Designing a minibinder against a glutaredoxin

The binder covers a patch of a Burkholderiaceae glutaredoxin where a loop carrying tryptophan and cysteine runs into the start of a helix. Around it lie aspartates, a glutamate and arginines. The binder, a helical protein of 79 residues, meets this surface mainly with its second and third helices.

Target sequence: MFTLYGRGWCHLCDDMRDALAPVAAEFGVAVDYIDIDTDAALVARYDEDVPVLLLDGAEVCRHRFDDARVRDALAARR

Starting binder: MEEILRRIAELAGLSEEEMRRYIENMLEYIRRRASTREEQIRLARRVASIFASGFRFESREEREEFERLTIELLILLLQ

Modelled complex:
């Protein structure tokens, strides 16, 4: 499962979410989008670093979508 | 108000519709976390700074204009 940390007023977060959607669908992997502003611990950890993309709890990329890293992570998952 | 929104959207390379959505989301964030006028203004400045960091601008002057106009629009709309 992908976890994408973002926030509602973050353009880079929306760009990553949009780029991730077709790849996640291709591999049949769910995406859990988490708004960091709902949790003070997440804000403390990710405030100026969103978006941050994880696959099964391991960070894959942040700030901009990295198709190669995402696909490598998905391939390693098997 | 429409002029400010249009200029902010132009600087960011977004449609006015997309920019309005972000402005609304920033307003919602501020209203949930700040109850006094002074708190709202302080938070609007911080939110605008963080928001601006997510875009690439042609110059520092354009970044500063974008941030200033965003603050002005948020403060205007917070009443």
């Amino acid at each position: 499962m992908f976890t994408l940390y973002g926030r509602g007023w973050c353009h880079l977060c929306d760009d990553m979410r949009d780029a991730l959607a077709p790849v996640a669908a291709e591999f049949g992997v769910a995406v859990d989008y988490i708004d960091i502003d709902t949790d003070a611990a997440l804000v403390a950890r990710y405030d100026e670093d969103v978006p941050v993309l994880l696959l099964d709890g391991a960070e894959v990329c942040r700030h901009r979508f990295d198709d190669a890293r995402v696909r490598d992570a998905l391939a390693a998952r098997r | 108000m429409e002029e400010i929104l249009r200029r902010i959207a132009e600087l960011a390379g977004l449609s006015e519709e997309e920019m309005r959505r972000y402005i609304e989301n920033m307003l919602e964030y501020i209203r949930r976390r700040a109850s006094t006028r002074e708190e709202q203004i302080r938070l609007a400045r911080r939110v605008a700074s963080i928001f601006a960091s997510g875009f690439r601008f042609e110059s520092r002057e354009e970044r500063e204009e974008f941030e200033r106009l965003t603050i002005e629009l948020l403060i205007l709309l917070l009443q």

Every structure and binding effect here is computed rather than measured. Mutations are always in the binder, and each mutant is made from and compared with the template, the best design so far.

1. Y22->K replaces a helix 2 tyrosine that lies against the target's W9, C10, H11 and D14 and hydrogen-bonds to the last two. After this mutation, predicted affinity is far lower. The mutant cannot be placed reliably on the target. Lysine could in principle pair with D14, but a flexible chain is probably a poor substitute for a broad ring with a hydroxyl.

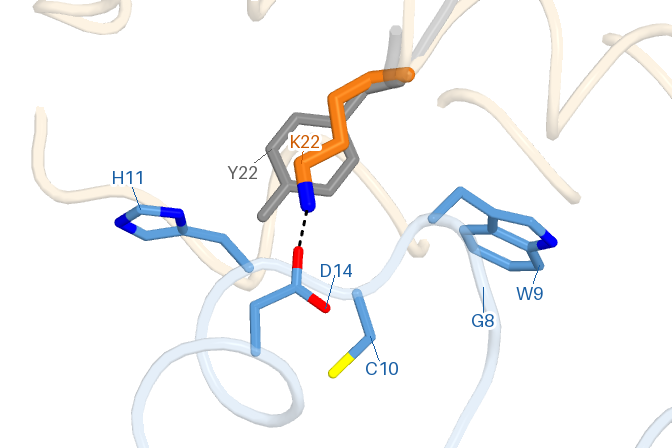
Y22->K beside target W9, C10, H11 and D14, with the old side chain gray, the new one orange and target residues blue. Throughout, dashed lines are the polar contacts of just the one model drawn; the text counts only contacts that most of the models share.

2. Y22->H/N25->I changes the same tyrosine and a helix 2 asparagine that touches target G8 and W9, hydrogen-bonding to the G8 backbone. Against the template, this mutant ranks far lower for predicted binding. Its position on the target is uncertain. Histidine is shorter than tyrosine and isoleucine's side chain cannot hydrogen-bond, so either could contribute.

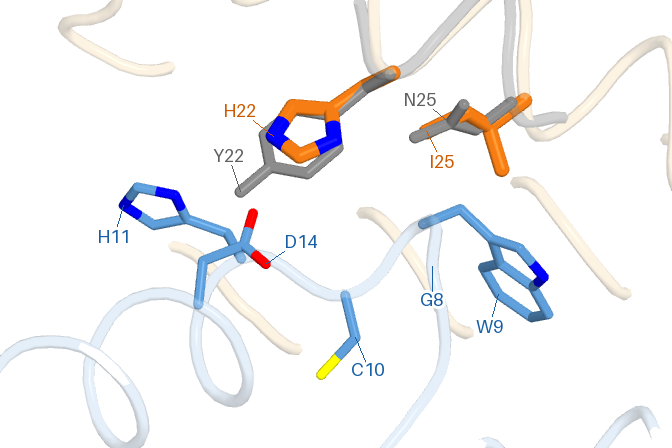
Y22->H/N25->I near target G8, W9, H11 and D14.

3. L14->I/Y22->N/F51->Y alters a loop leucine that grazes target H11, the tyrosine again, and a helix 3 phenylalanine resting on target W9. The binder's modelled hold is weaker. No dependable arrangement emerges. Losing Y22 is a plausible cause, though the three mutations cannot be separated.

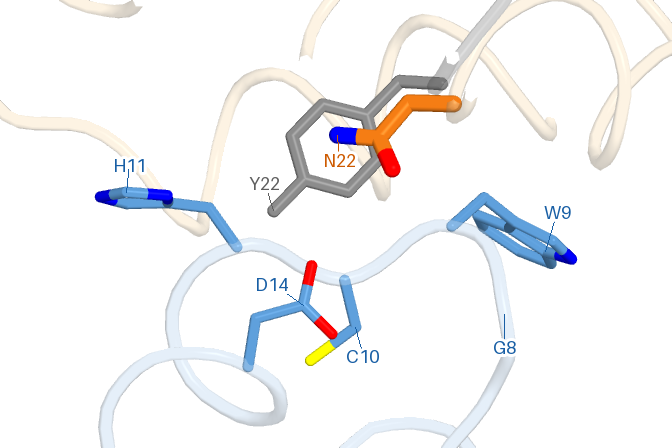
Y22->N beside target W9, C10, H11 and D14.

4. L14->D/F51->L revisits the leucine near target H11 and the phenylalanine on target W9. The short version: likely worse binding. Both new residues keep those contacts, but the binder's E18 now sits near the target's D14. Repulsion between these acids may contribute.

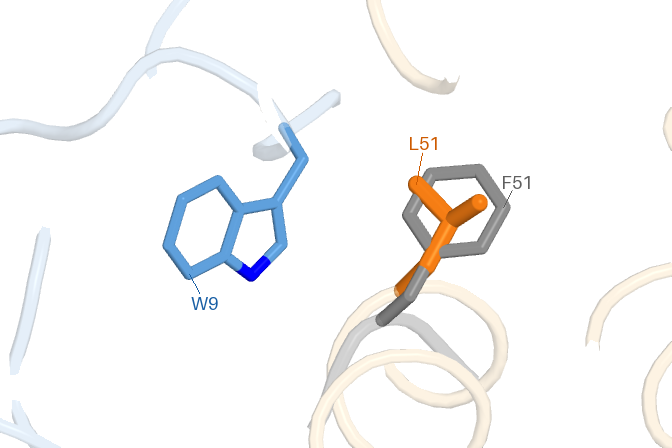
F51->L next to target W9.

5. L14->I/I50->R changes that leucine along with a helix 3 isoleucine lying against target W9. The complex is predicted to bind more tightly, and this mutant becomes the template. I14 still only brushes H11. R50 keeps the W9 contact and adds a salt bridge to target E48, despite coming near the positive R7. Arginine plausibly suits this spot because its long stem can cover a ring while its tip reaches an acid, though I14 may also play a part.

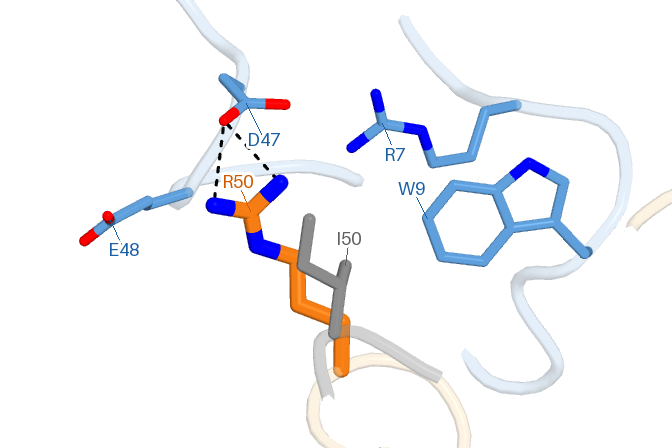
I50->R among target R7, W9, D47 and E48.

6. V47->I/F55->Y/L76->E changes a helix 3 valine on target W9, a loop phenylalanine on target H11, and a helix 4 leucine with no lasting target contact. The result is a large predicted affinity loss. I47 and Y55 keep their partners, and the binder's R50 additionally touches target D47, so the contacts do not explain the drop. Crowding at 47 or a charge disturbing the fold at 76 is possible.

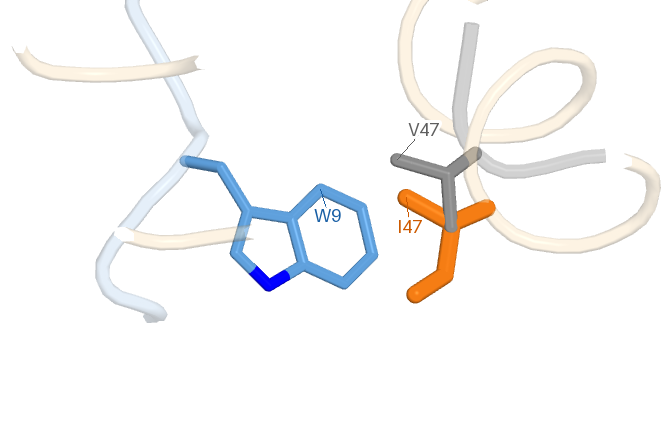
V47->I against target W9.

7. G54->Y/F55->Y/R56->E covers a helix 3 glycine that skims target H11 and L12, the phenylalanine on H11, and a loop arginine near the target's like-charged R64. Predicted affinity is higher, and all three mutations join the template. Y54 hydrogen-bonds to target R7 and lies across R7, W9, C10 and L12. Y55 stays on H11 and E56 forms a salt bridge with R64, while the binder's Y22 loses its hydrogen bond to H11. Filling empty space and turning repulsion into attraction probably outweigh that loss.

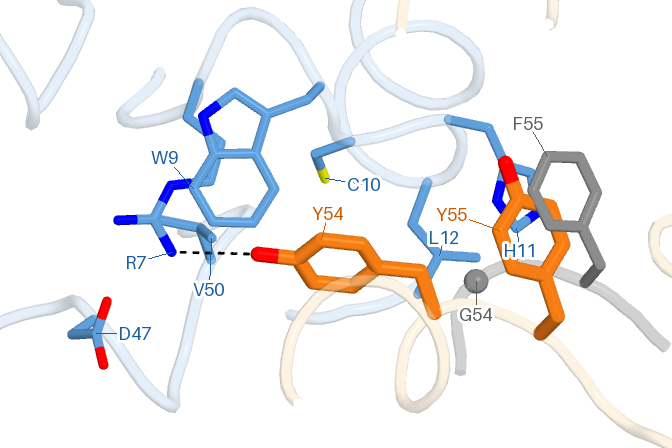
G54->Y/F55->Y with target R7, W9, C10, H11 and L12.

8. N25->K replaces the asparagine that hydrogen-bonds to the target's G8 backbone. The mutant ranks about level for predicted binding, and the template stays. Lysine gives up the hydrogen bond but still touches G8 and W9, suggesting that this bond is dispensable.

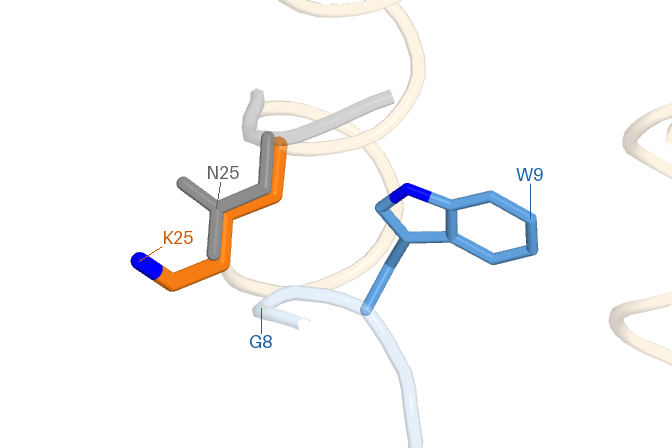
N25->K beside target G8 and W9.

9. Y22->V/N25->V/F51->L changes three residues touching target W9, with the tyrosine also hydrogen-bonded to target D14. The modelled hold is far weaker. The binder finds no trustworthy placement. Valine has neither tyrosine's reach nor its hydroxyl, which may be enough to explain this, though the other mutations could add to it.

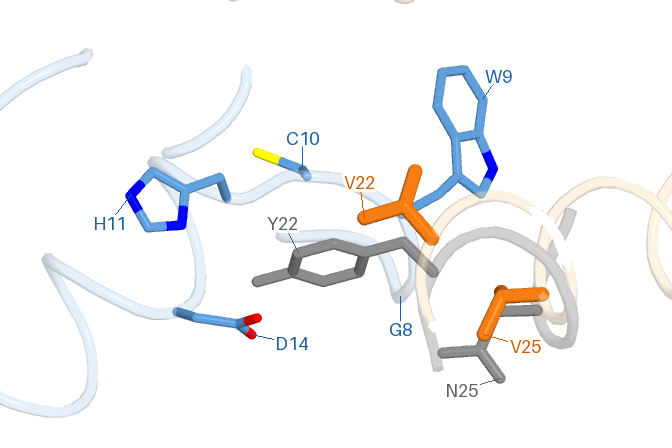
Y22->V/N25->V near target G8, W9, H11 and D14.

10. M26->K replaces a helix 2 methionine nestled against target W9. In short, binding is likely to be much worse. The prediction settles on no clear binding mode. The side chains are similar in length, so the likely trouble is burying a charge where a nonpolar group covered the tryptophan.

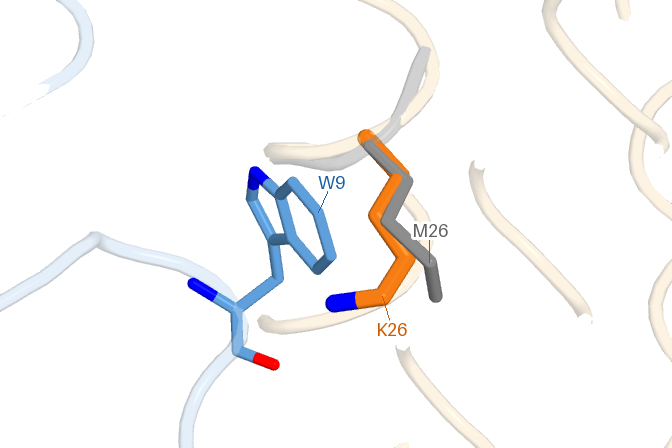
M26->K beside target W9, with the mutant laid onto the earlier design's pose.

11. R50->I/E56->R restores two starting residues. In the template, R50 touches target W9 and forms salt bridges with D47 and E48, while E56 pairs with target R64. This complex is predicted to bind less tightly. I50 touches W9 and D47 without salt bridges, and R56 again faces a like charge. The binder's R46 picks up a salt bridge to D47, and its Y54 trades L12 for target V50 and the D47 backbone, but these shifts apparently do not compensate.

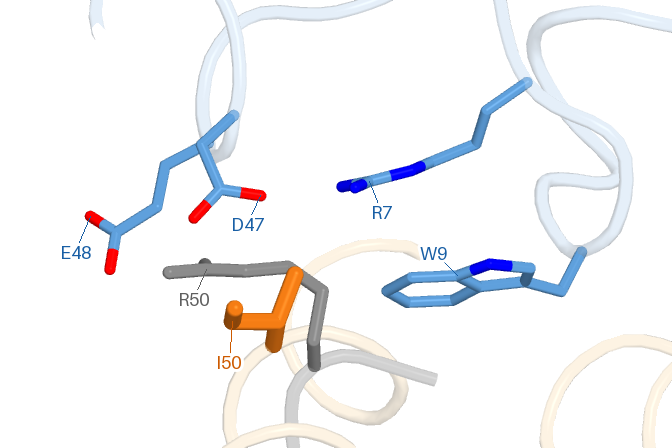
R50->I among target R7, W9, D47 and E48.

12. Y54->D replaces the ring that spans target R7, W9, C10 and L12. This gives a predicted affinity loss. Aspartate hydrogen-bonds to the target's H11 backbone and touches L12, but the other contacts go, as does the salt bridge from binder R50 to target E48. A small polar group seems unable to replace the ring's coverage.

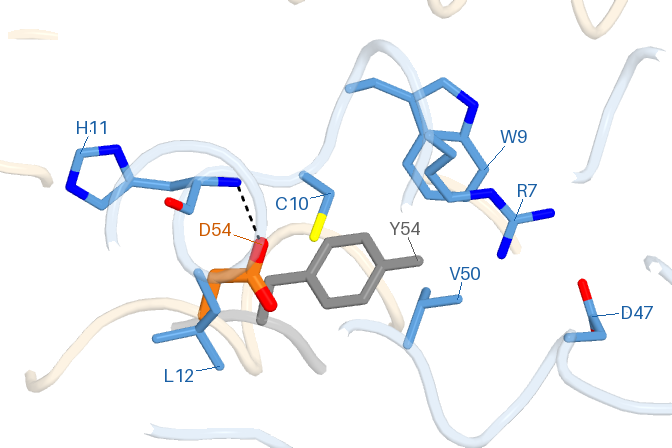
Y54->D with target R7, W9, C10, H11 and L12.

13. N25->D/R50->W changes the asparagine at target G8 and the arginine linking target W9, D47 and E48. Predicted affinity is far lower. How the mutant would sit is unclear. Tryptophan is bulky and cannot pair with the acids, while aspartate puts a charge near the G8 backbone, and either might be costly.

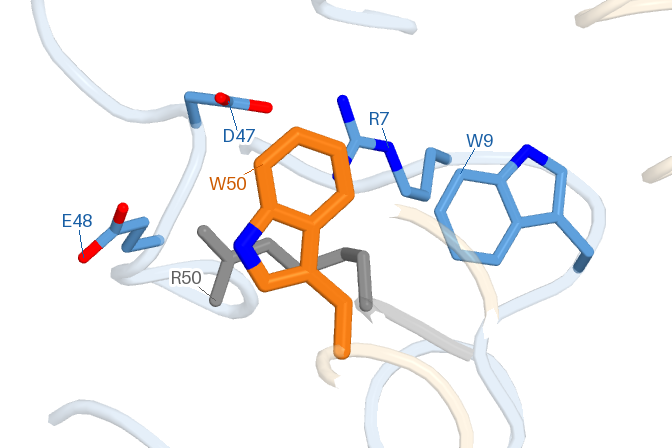
R50->W near target R7, W9, D47 and E48.

14. Y29->H/R46->H/I75->A changes a helix 2 tyrosine touching target W9 and D37, plus residues in helices 3 and 4 that have no persistent target contact in the template. The mutant ranks higher for predicted binding and becomes the template. H29 touches D37, H46 hydrogen-bonds to target D47, and A75 stays off the interface. The binder's R50 loses its salt bridges and its closeness to target R7, but lies against D47. The new hydrogen bond and reduced repulsion may help, though no mutation is isolated.

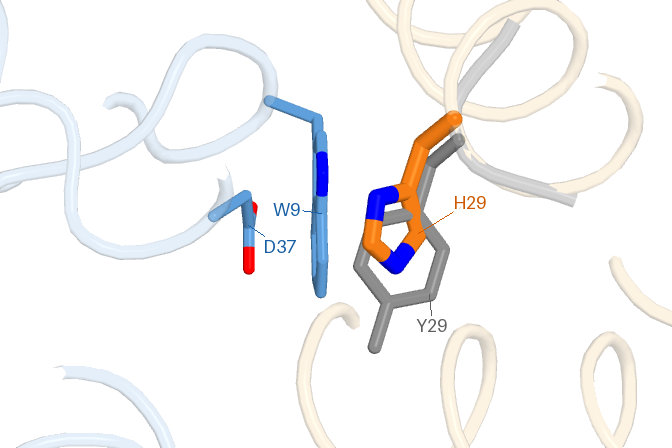
Y29->H beside target W9 and D37.

15. F51->A shrinks the phenylalanine resting on target W9. The modelled hold is stronger, and A51 is carried forward. Alanine still touches W9. The binder's Y22 regains its hydrogen bond to target H11 and lies against D14, and its I14 settles onto H11, although the Y54 backbone loses a hydrogen bond to that histidine. Removing bulk may let the neighbours seat better.

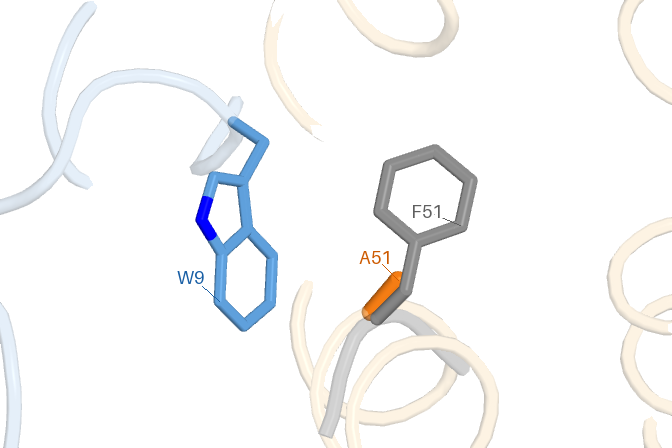
F51->A next to target W9.

16. N25->F/R50->I/Y54->S changes the asparagine at target G8, the arginine on target W9, D47 and E48, and the tyrosine stretching from target R7 to V50. The upshot is likely much worse binding. F25 touches G8 and W9 without the hydrogen bond, I50 keeps only W9, and S54 only L12. The binder's I14 and A51 also lose their contacts. The shrunken interface probably accounts for the result.

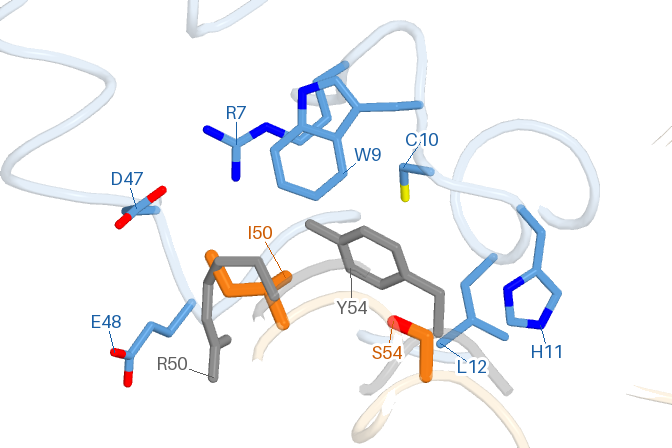
R50->I/Y54->S with target R7, W9, L12, D47 and E48.

17. R33->N/V47->Y changes a helix 2 arginine that grazes target D37 and the valine on target W9. The complex is expected to bind less tightly. N33 has no lasting contact, and Y47 touches W9 while the binder's H29 loses the contact it has with that ring in the template. Both mutants with a larger residue at 47 fare worse, hinting at limited room, though neither tests it alone.

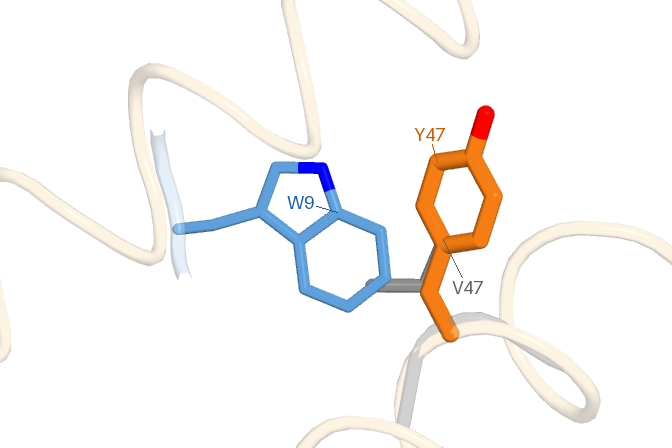
V47->Y against target W9.

18. R21->Q/Y22->D/Y55->E changes a helix 2 arginine without a regular target partner, the tyrosine hydrogen-bonded to target H11 and D14, and the loop tyrosine on H11. The outcome is a large predicted affinity loss. No convincing complex emerges. Stripping both rings from H11 and placing an acid near D14 are likely causes.

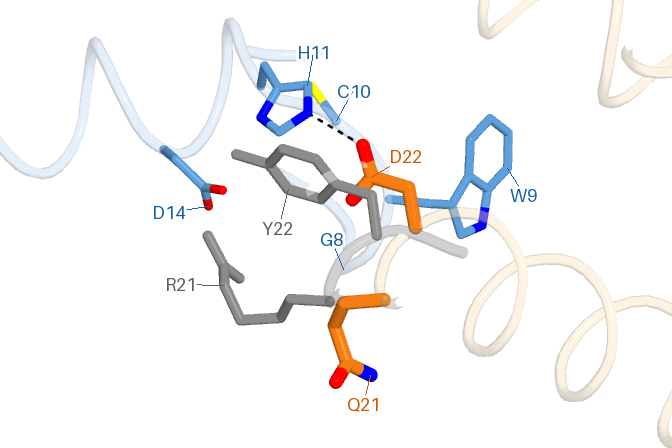
R21->Q/Y22->D near target W9, C10, H11 and D14.

The best design overall is mutant 15, which carries L14->I/Y29->H/R46->H/I50->R/F51->A/G54->Y/F55->Y/R56->E/I75->A. It is predicted to bind far better than the starting design, with a confidently modelled interface.

Final binder: MEEILRRIAELAGISEEEMRRYIENMLEHIRRRASTREEQIRLARHVASRAASYYEFESREEREEFERLTIELLALLLQ

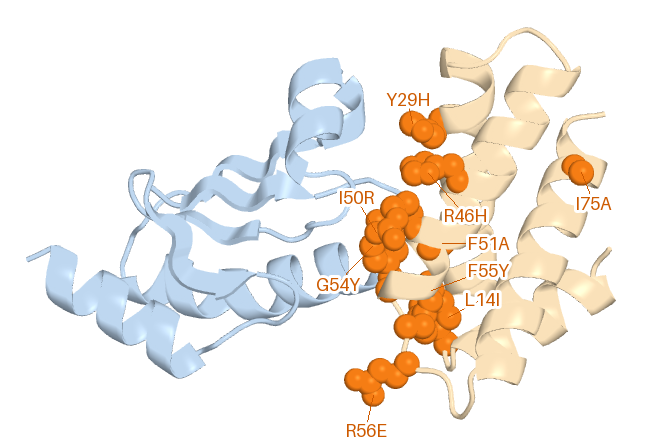
The final complex, with the target pale blue, the binder pale orange and side chains that differ from the start as orange spheres.

The predictions favor a binder that encloses the target's W9 and reaches along its C10, H11 and L12. Tyrosines at binder positions 22 and 54 carry much of this, each combining broad ring contact with hydrogen bonding. Every mutant replacing either tyrosine fares worse. Around W9, the favored binder residues are a nonpolar methionine at 26, a compact valine at 47 and alanine rather than phenylalanine at 51. Position 25 accepts asparagine or lysine, and an aromatic ring at 55 covers target H11.

At the edges, the evidence comes from combined mutations. It favors arginine at binder position 50, lying between target W9 and the acids D47 and E48, glutamate at 56 opposite target R64, and histidines at 29 and 46 near target D37 and D47. The predictions argue against small residues at 22 or 54, lysine at 22 or 26, and, more tentatively, extra bulk at 47 or a positive charge facing R64.